The target is a YggU-like protein from leotiomyceta.

Target sequence: MSNPAIRLVTAKGRQAPISIQLLCRVKPGVSANRQGIAAVSEDAIELCVAARARDGEANRAVRAVIAEALKVPKSDVEVVKGFKSREKTVSINSISVDKDKTPEEEIELIRIILQESVTR

Starting nanobody, numbered sequentially along the chain: QVQLQESGGGLVQPGGSLRLSCAASGFPFRFLEMSWVRQAPGEGREWVSSIYSSGRRTYYADSVKGRFTIARDNVKNTLYLLMDSLKSDDTAVYYCAKKDYGLGPNKPYDYWGQGTQVTVSS

In silico complex, binder last:
């Protein structure tokens, strides 16, 4: 079983989630107008970025793409694993919480938002 | 494309009742807080009521508490406002509204319908 593309992270000893983690697969070196979310699957969020894979520009581009899709400030988006890898874990902090939603419903909403950002 | 279509308005006498409906499509209705707002002639828009995604938590402006009931049907993607004990001050165009469903802290209303007219004769 692979890890899910979208995970909610809860602080120790707390019930409410504090951040979202996304497992991303990054295709670098695309033209600027192709930059964006390419697909959303159960296993990964597939991204295209114009920047090259092995420099800080790729990580900055990943942060920008995700921040724009989720409508959050870039400062709340961080690459936390895979700095030199095409497989990156991206964390989003400071998320809004609807008290009536379950964690499963939050993940489904996040998936829908990301799907709506897919470029075609 | 987001669509919100209000219906059910009309002319009623003071003390009367109406049920407003709002048909929603083009967005994940069941996950979102929904609201009713109204606008009387020559005035700004006034928040009336809100309902959280599951329908279990509801909130009302003081001017309508005890008289109005907000409800939703997440299978039919429909928002309702049941209005009882109507007064002339309730005369307005009533709009259903959704907030932006991104994850950031600022969530203004980003869409509402054409509205439905409620007129309470004096």

All structures and binding effects here are computed predictions that only experiments could confirm.

## Variant 1: F31L

With F31L in CDR1, predicted binding was stronger, and this variant became the parent sequence. The phenylalanine had rested against target K101, E105, E108, L109 and I112. Leucine kept the backbone hydrogen bond to K101 and the contacts with E105, E108 and L109, while binder L103 gained contact with target I20. The smaller side chain may have let the nanobody settle better against this helix.

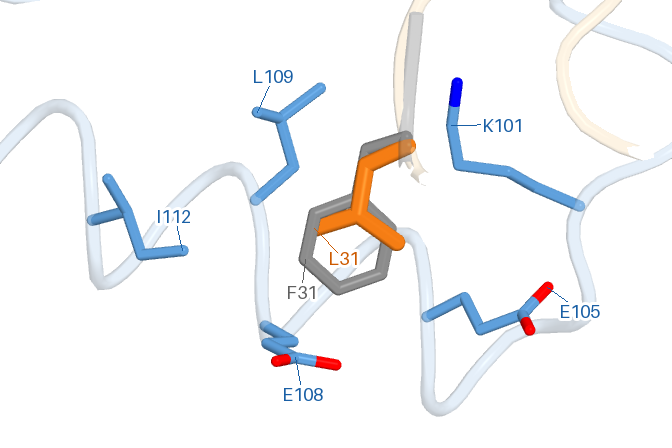
F31L beside target K101, E105, E108, L109 and I112, with the old side chain gray, the new one orange and target residues blue. Each close-up shows one of several predicted models, with close polar atoms joined by dashes; the text goes by what most predictions agree on, which may be fewer bonds.

## Variant 2: R30A and D100E

Combining R30A in CDR1 with D100E in CDR3 left predicted affinity about the same, so the parent was kept. Binder R30 had formed a salt bridge with target E108, and binder D100 another with target K71. Neither bridge survived, which suggests that these charge pairs contributed little overall.

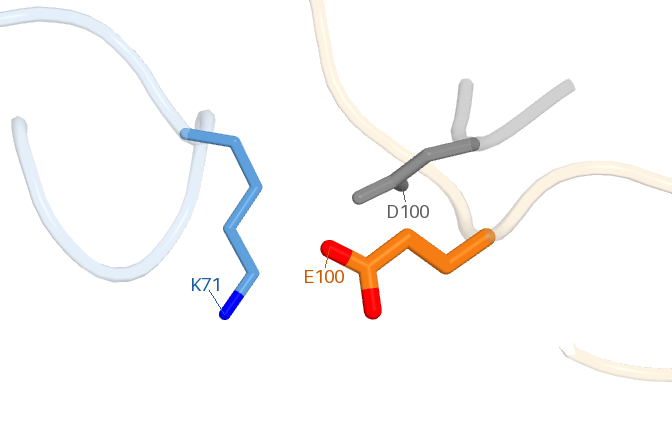
The binder's D100E mutation beside target K71.

## Variant 3: S53D and S54L

Predicted affinity fell sharply with S53D and S54L in CDR2. The serines had hydrogen-bonded to target D98 and D100, respectively, and without them the complex could not be modelled reliably. A carboxylate and a hydrocarbon both seem poor partners for this acidic loop, though their effects were not separated.

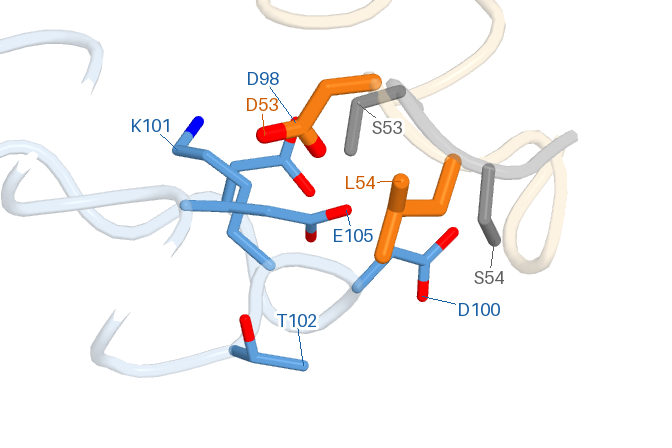
S53D and S54L overlaid on the parent's pose, near target D98, D100 and K101.

## Variant 4: S53K and L103W

Together, S53K in CDR2 and L103W in CDR3 were predicted to weaken binding greatly. In the parent, S53 bonded to target D98, while L103 sat among the hydrophobic target residues I20, L70 and I110. The variant had no dependable binding geometry, and added bulk at either site could have been responsible.

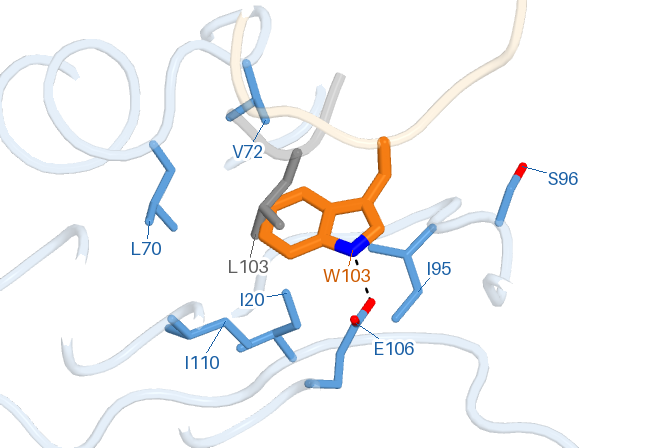
L103W among target I20, L70, V72, I95 and I110.

## Variant 5: S53W

S53W alone made predicted binding far weaker. The nanobody's placement became uncertain, so no new contacts could be assigned. Serine had engaged target D98 through both backbone and side chain, a close approach that probably left no room for an indole ring.

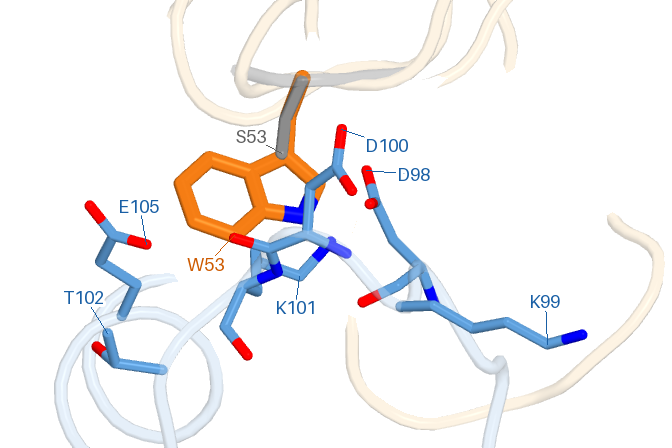
S53W superimposed on the parent's pose, with target D98, K99, D100 and K101.

## Variant 6: P28Y

Predicted affinity fell with P28Y in CDR1. Tyrosine lay against target I112 as proline had, but in CDR3, Y101 lost its hydrogen bond to target E116 and L103 lost contact with target I20. Replacing the compact, rigid proline may have altered how the whole nanobody sat.

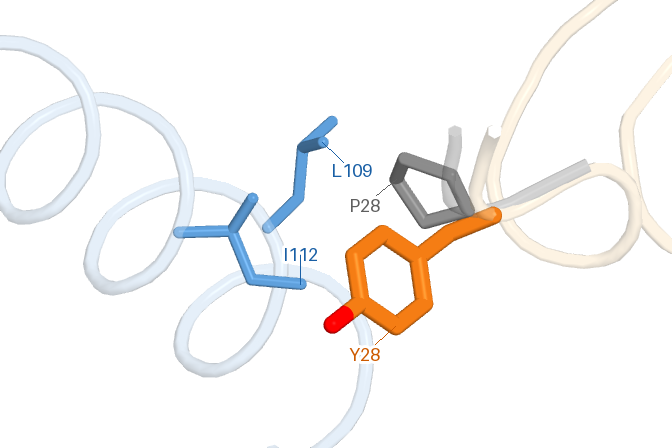
P28Y next to target L109 and I112.

## Variant 7: L103Q

The CDR3 mutation L103Q was predicted to weaken binding severely. Leucine had nestled against target I20, L70 and I110, whereas glutamine gave no trustworthy complex. The two are similar in size, so the likely cost was placing a polar amide in a largely hydrophobic pocket.

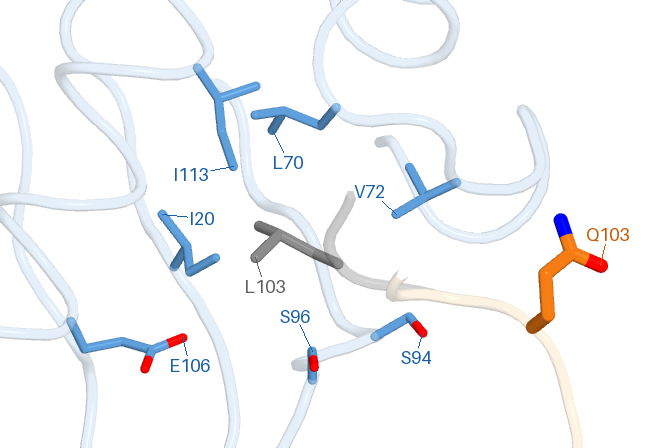
L103Q overlaid on the parent's pose, with target I20, L70, V72, E106 and I113.

## Variant 8: R30N and G102S

Predicted binding was much weaker with R30N in CDR1 and G102S in CDR3. The R30 salt bridge to target E108 disappeared, as did the glycine's glancing contacts with target L70, K71 and I113. Since variant 2 had tolerated losing that bridge, suspicion falls on G102S, which may have distorted the loop beside L103, but it was not tested alone.

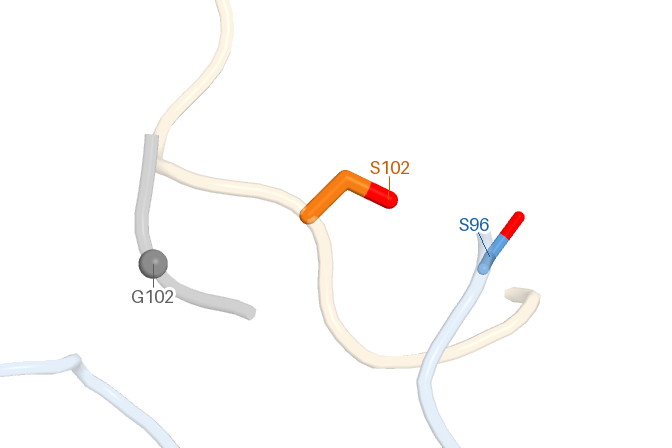
G102S near target S96, with the parent laid onto the variant's pose.

## Variant 9: S54Y

S54Y in CDR2 lowered predicted affinity. Serine had hydrogen-bonded to target D100, while the longer tyrosine reached target E105 instead. Binder L31 lost its own contact with E105, and L103 no longer met target I20. The new interactions, including a backbone bond from binder G104 to target K71, apparently did not repay these losses.

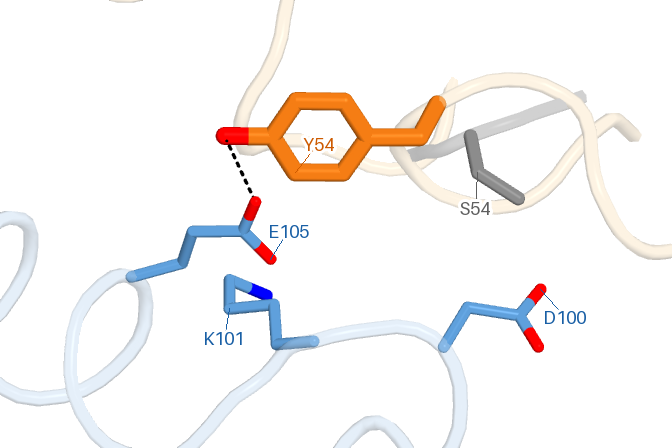
S54Y with target D100, K101 and E105.

## Variant 10: S53Y

With S53Y, predicted affinity fell steeply. Tyrosine still hydrogen-bonded to target D98 and also leaned on target K101, but the backbone bond to D98 was gone. So were the bond from binder L31 to target K101 and the contacts of binder L32 and Y52 with target L109 and D98. The ring seems to have wedged the surfaces apart.

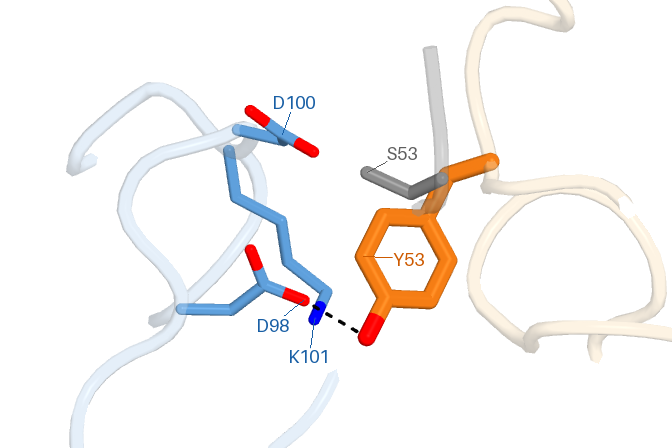
S53Y beside target D98, D100 and K101.

## Variant 11: G55P

G55P in CDR2 was predicted to weaken binding. Proline made fuller contact with target D100 than glycine had, but binder S53 lost its backbone bond to target D98, and S54 its bond to target D100. Proline's restricted backbone probably drew the serines out of position.

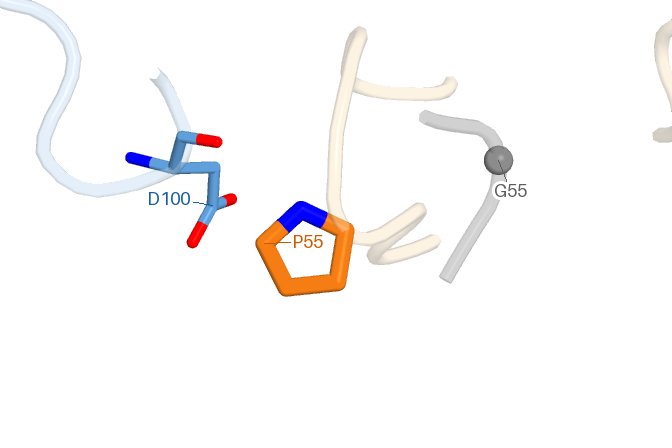
G55P near target D100, with the parent superimposed on the variant's pose.

## Variant 12: S53R and G55K

The CDR2 pair S53R and G55K gave far weaker predicted binding. S53 had bonded to target D98 and G55 had grazed target D100, but the variant could not be placed with confidence. Positive charges might look suited to these aspartates, yet any attraction apparently failed to make up for the lost close fit.

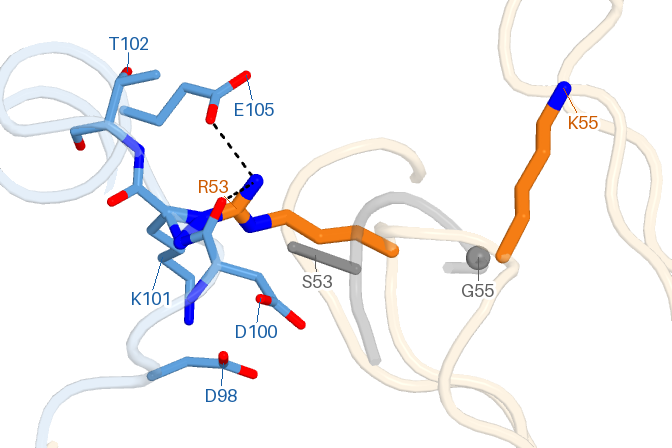
S53R and G55K with target D98, D100, K101, T102 and E105.

## Variant 13: S53R

On its own, S53R also caused a large fall in predicted affinity. Again no reliable complex emerged, so arginine could account for the previous result without G55K. Taken with tryptophan and tyrosine, it pointed to a size limit beside target D98.

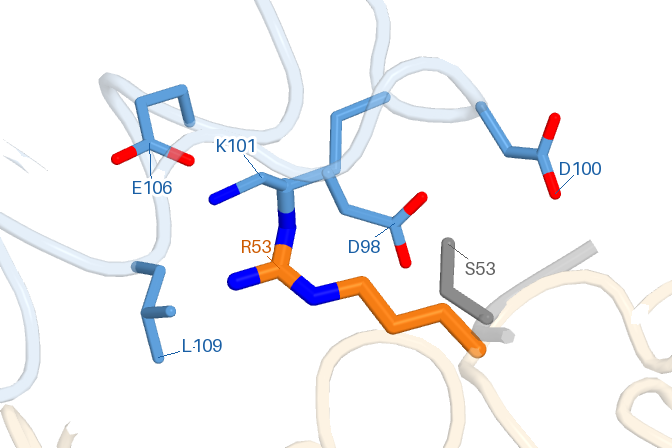
S53R near target D98, D100, K101, E106 and L109.

## Variant 14: Y52H and R56Y

Predicted binding was weaker when Y52H and R56Y were combined in CDR2. Y52 had covered target D98 and D100, whereas histidine reached only D100. R56 had lightly brushed that same aspartate, and tyrosine found no lasting partner. Either the smaller ring or the loss of positive charge near an acidic loop could explain the drop.

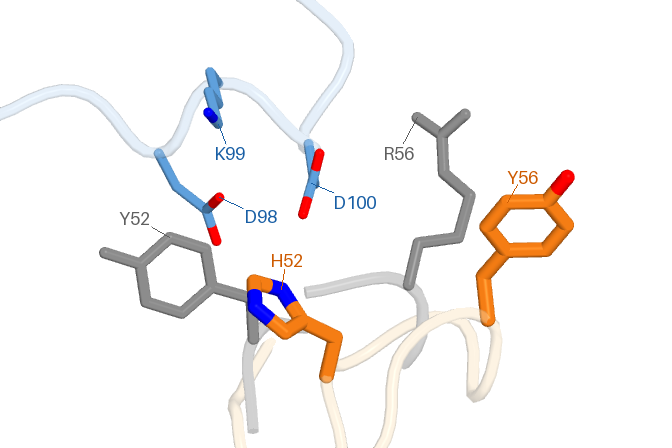
Y52H and R56Y beside target D98, K99 and D100.

## Variant 15: L103I

L103I left predicted binding essentially unchanged, and the parent still carried only F31L. Isoleucine preserved the backbone bond to target L70 and the contacts with I20 and L70, exchanging target I110 for V72 and I92. The pocket appeared to accept a different hydrophobic shape.

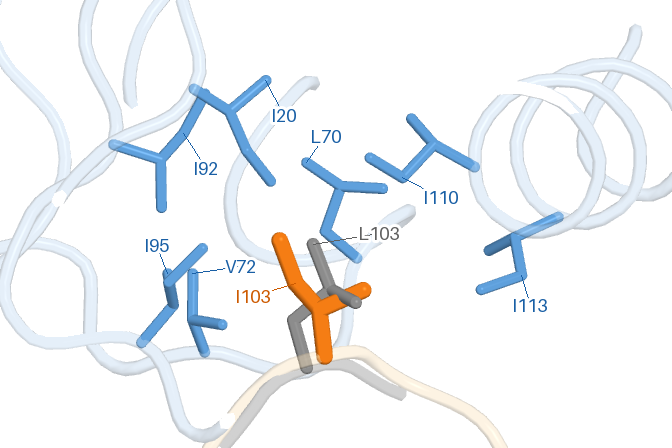
L103I among target I20, L70, V72, I92 and I110.

## Variant 16: Y101L and K107L

Predicted affinity rose with Y101L and K107L in CDR3, and both entered the parent sequence. Binder Y101 had contacted target L109, I113 and E116, hydrogen-bonding to the last; leucine instead made a backbone bond to target K71. Binder K107 had only skimmed target S96, whereas L107 lay against K71, and binder G104 gained a backbone bond to that lysine too. Removing a positive charge near K71 may have helped the loop approach, but neither mutation can be credited alone.

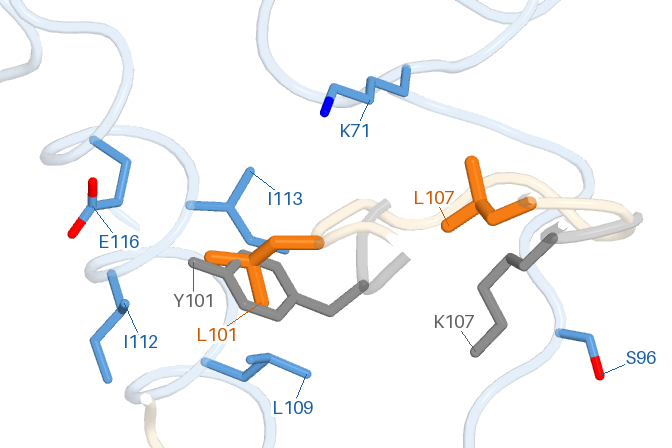
Y101L and K107L with target K71, S96, L109, I113 and E116.

## Variant 17: R57E and L103A

Against the new parent, R57E in CDR2 with L103A in CDR3 was predicted to weaken binding drastically. R57 had made a salt bridge and a backbone bond to target D100, which glutamate scarcely reached. Alanine lost the leucine's contacts with target L70, I110 and I113. The nanobody shifted, and its L101, G104 and L107 let go of target K71. Charge repulsion and an emptied pocket are both plausible causes.

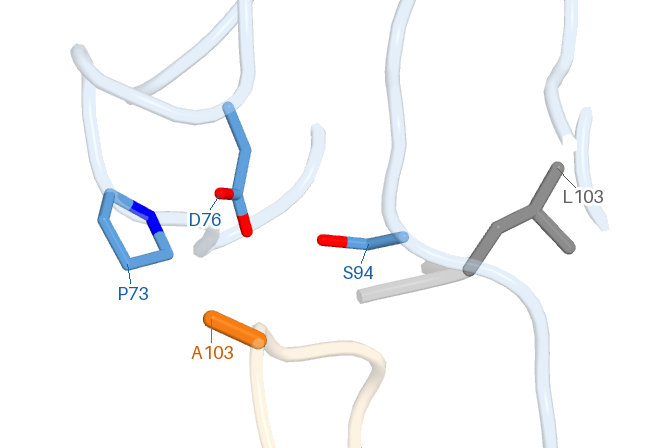
L103A with target P73, D76 and S94, the parent overlaid on the variant's pose.

## Variant 18: L103Y

L103Y was predicted to strengthen binding and was retained. Tyrosine kept the backbone bond to target L70 and the contacts with I110 and I113, while reaching target I20, I95 and V97 and hydrogen-bonding to E106. Its ring probably filled the hydrophobic pocket more completely while offering a hydroxyl to the glutamate, a combination glutamine could not supply.

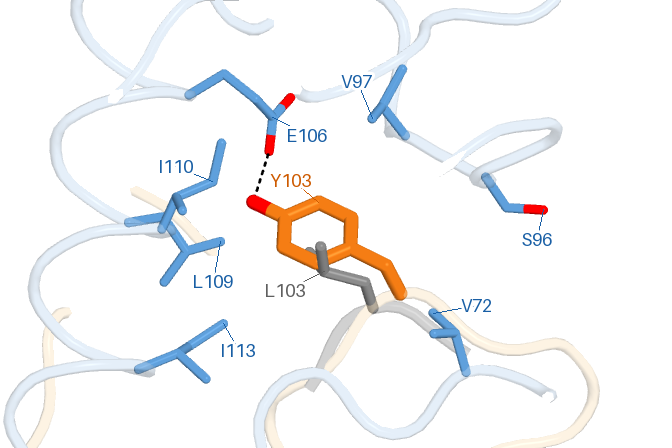
L103Y among target V72, V97, E106, I110 and I113.

## What the target wants from a binder

The best design was variant 18, carrying F31L, Y101L, L103Y and K107L. Its predicted binding was far stronger than that of the starting nanobody, and its interface was modelled with confidence.

Final sequence: QVQLQESGGGLVQPGGSLRLSCAASGFPFRLLEMSWVRQAPGEGREWVSSIYSSGRRTYYADSVKGRFTIARDNVKNTLYLLMDSLKSDDTAVYYCAKKDLGYGPNLPYDYWGQGTQVTVSS

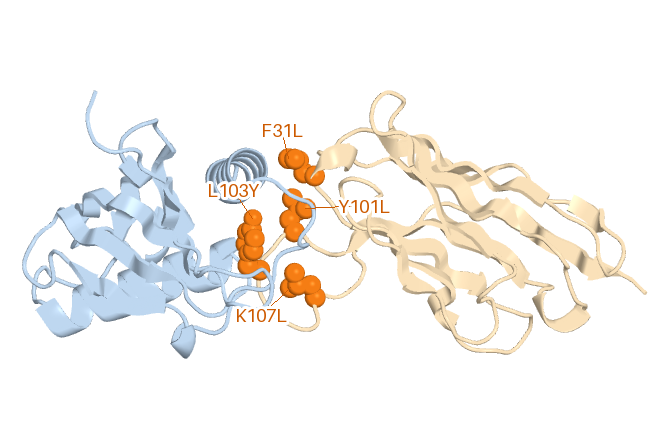
The final complex, with the target pale blue, the nanobody pale orange and side chains that differ from the start as orange spheres.

The predictions favored a substantial, mostly hydrophobic side chain at binder position 103, in the pocket around target I20, I110 and I113. Leucine and isoleucine served, and tyrosine, which also reached target E106, did best. Around it, they favored CDR3 backbone bonds to target L70 and K71, with leucines together at binder positions 101 and 107. Against the target helix spanning E105 to I112, CDR1 did better with leucine at 31 and proline at 28 than with the aromatic alternatives.

At the target's acidic D98 and D100, the predictions favored small hydrogen-bonding serines at binder positions 53 and 54, with glycine at 55 and Y52, R56 and R57 left in place. The clearest things to avoid were bulk at 53 and glutamine at 103, followed by tyrosine at 28 or 54 and proline at 55.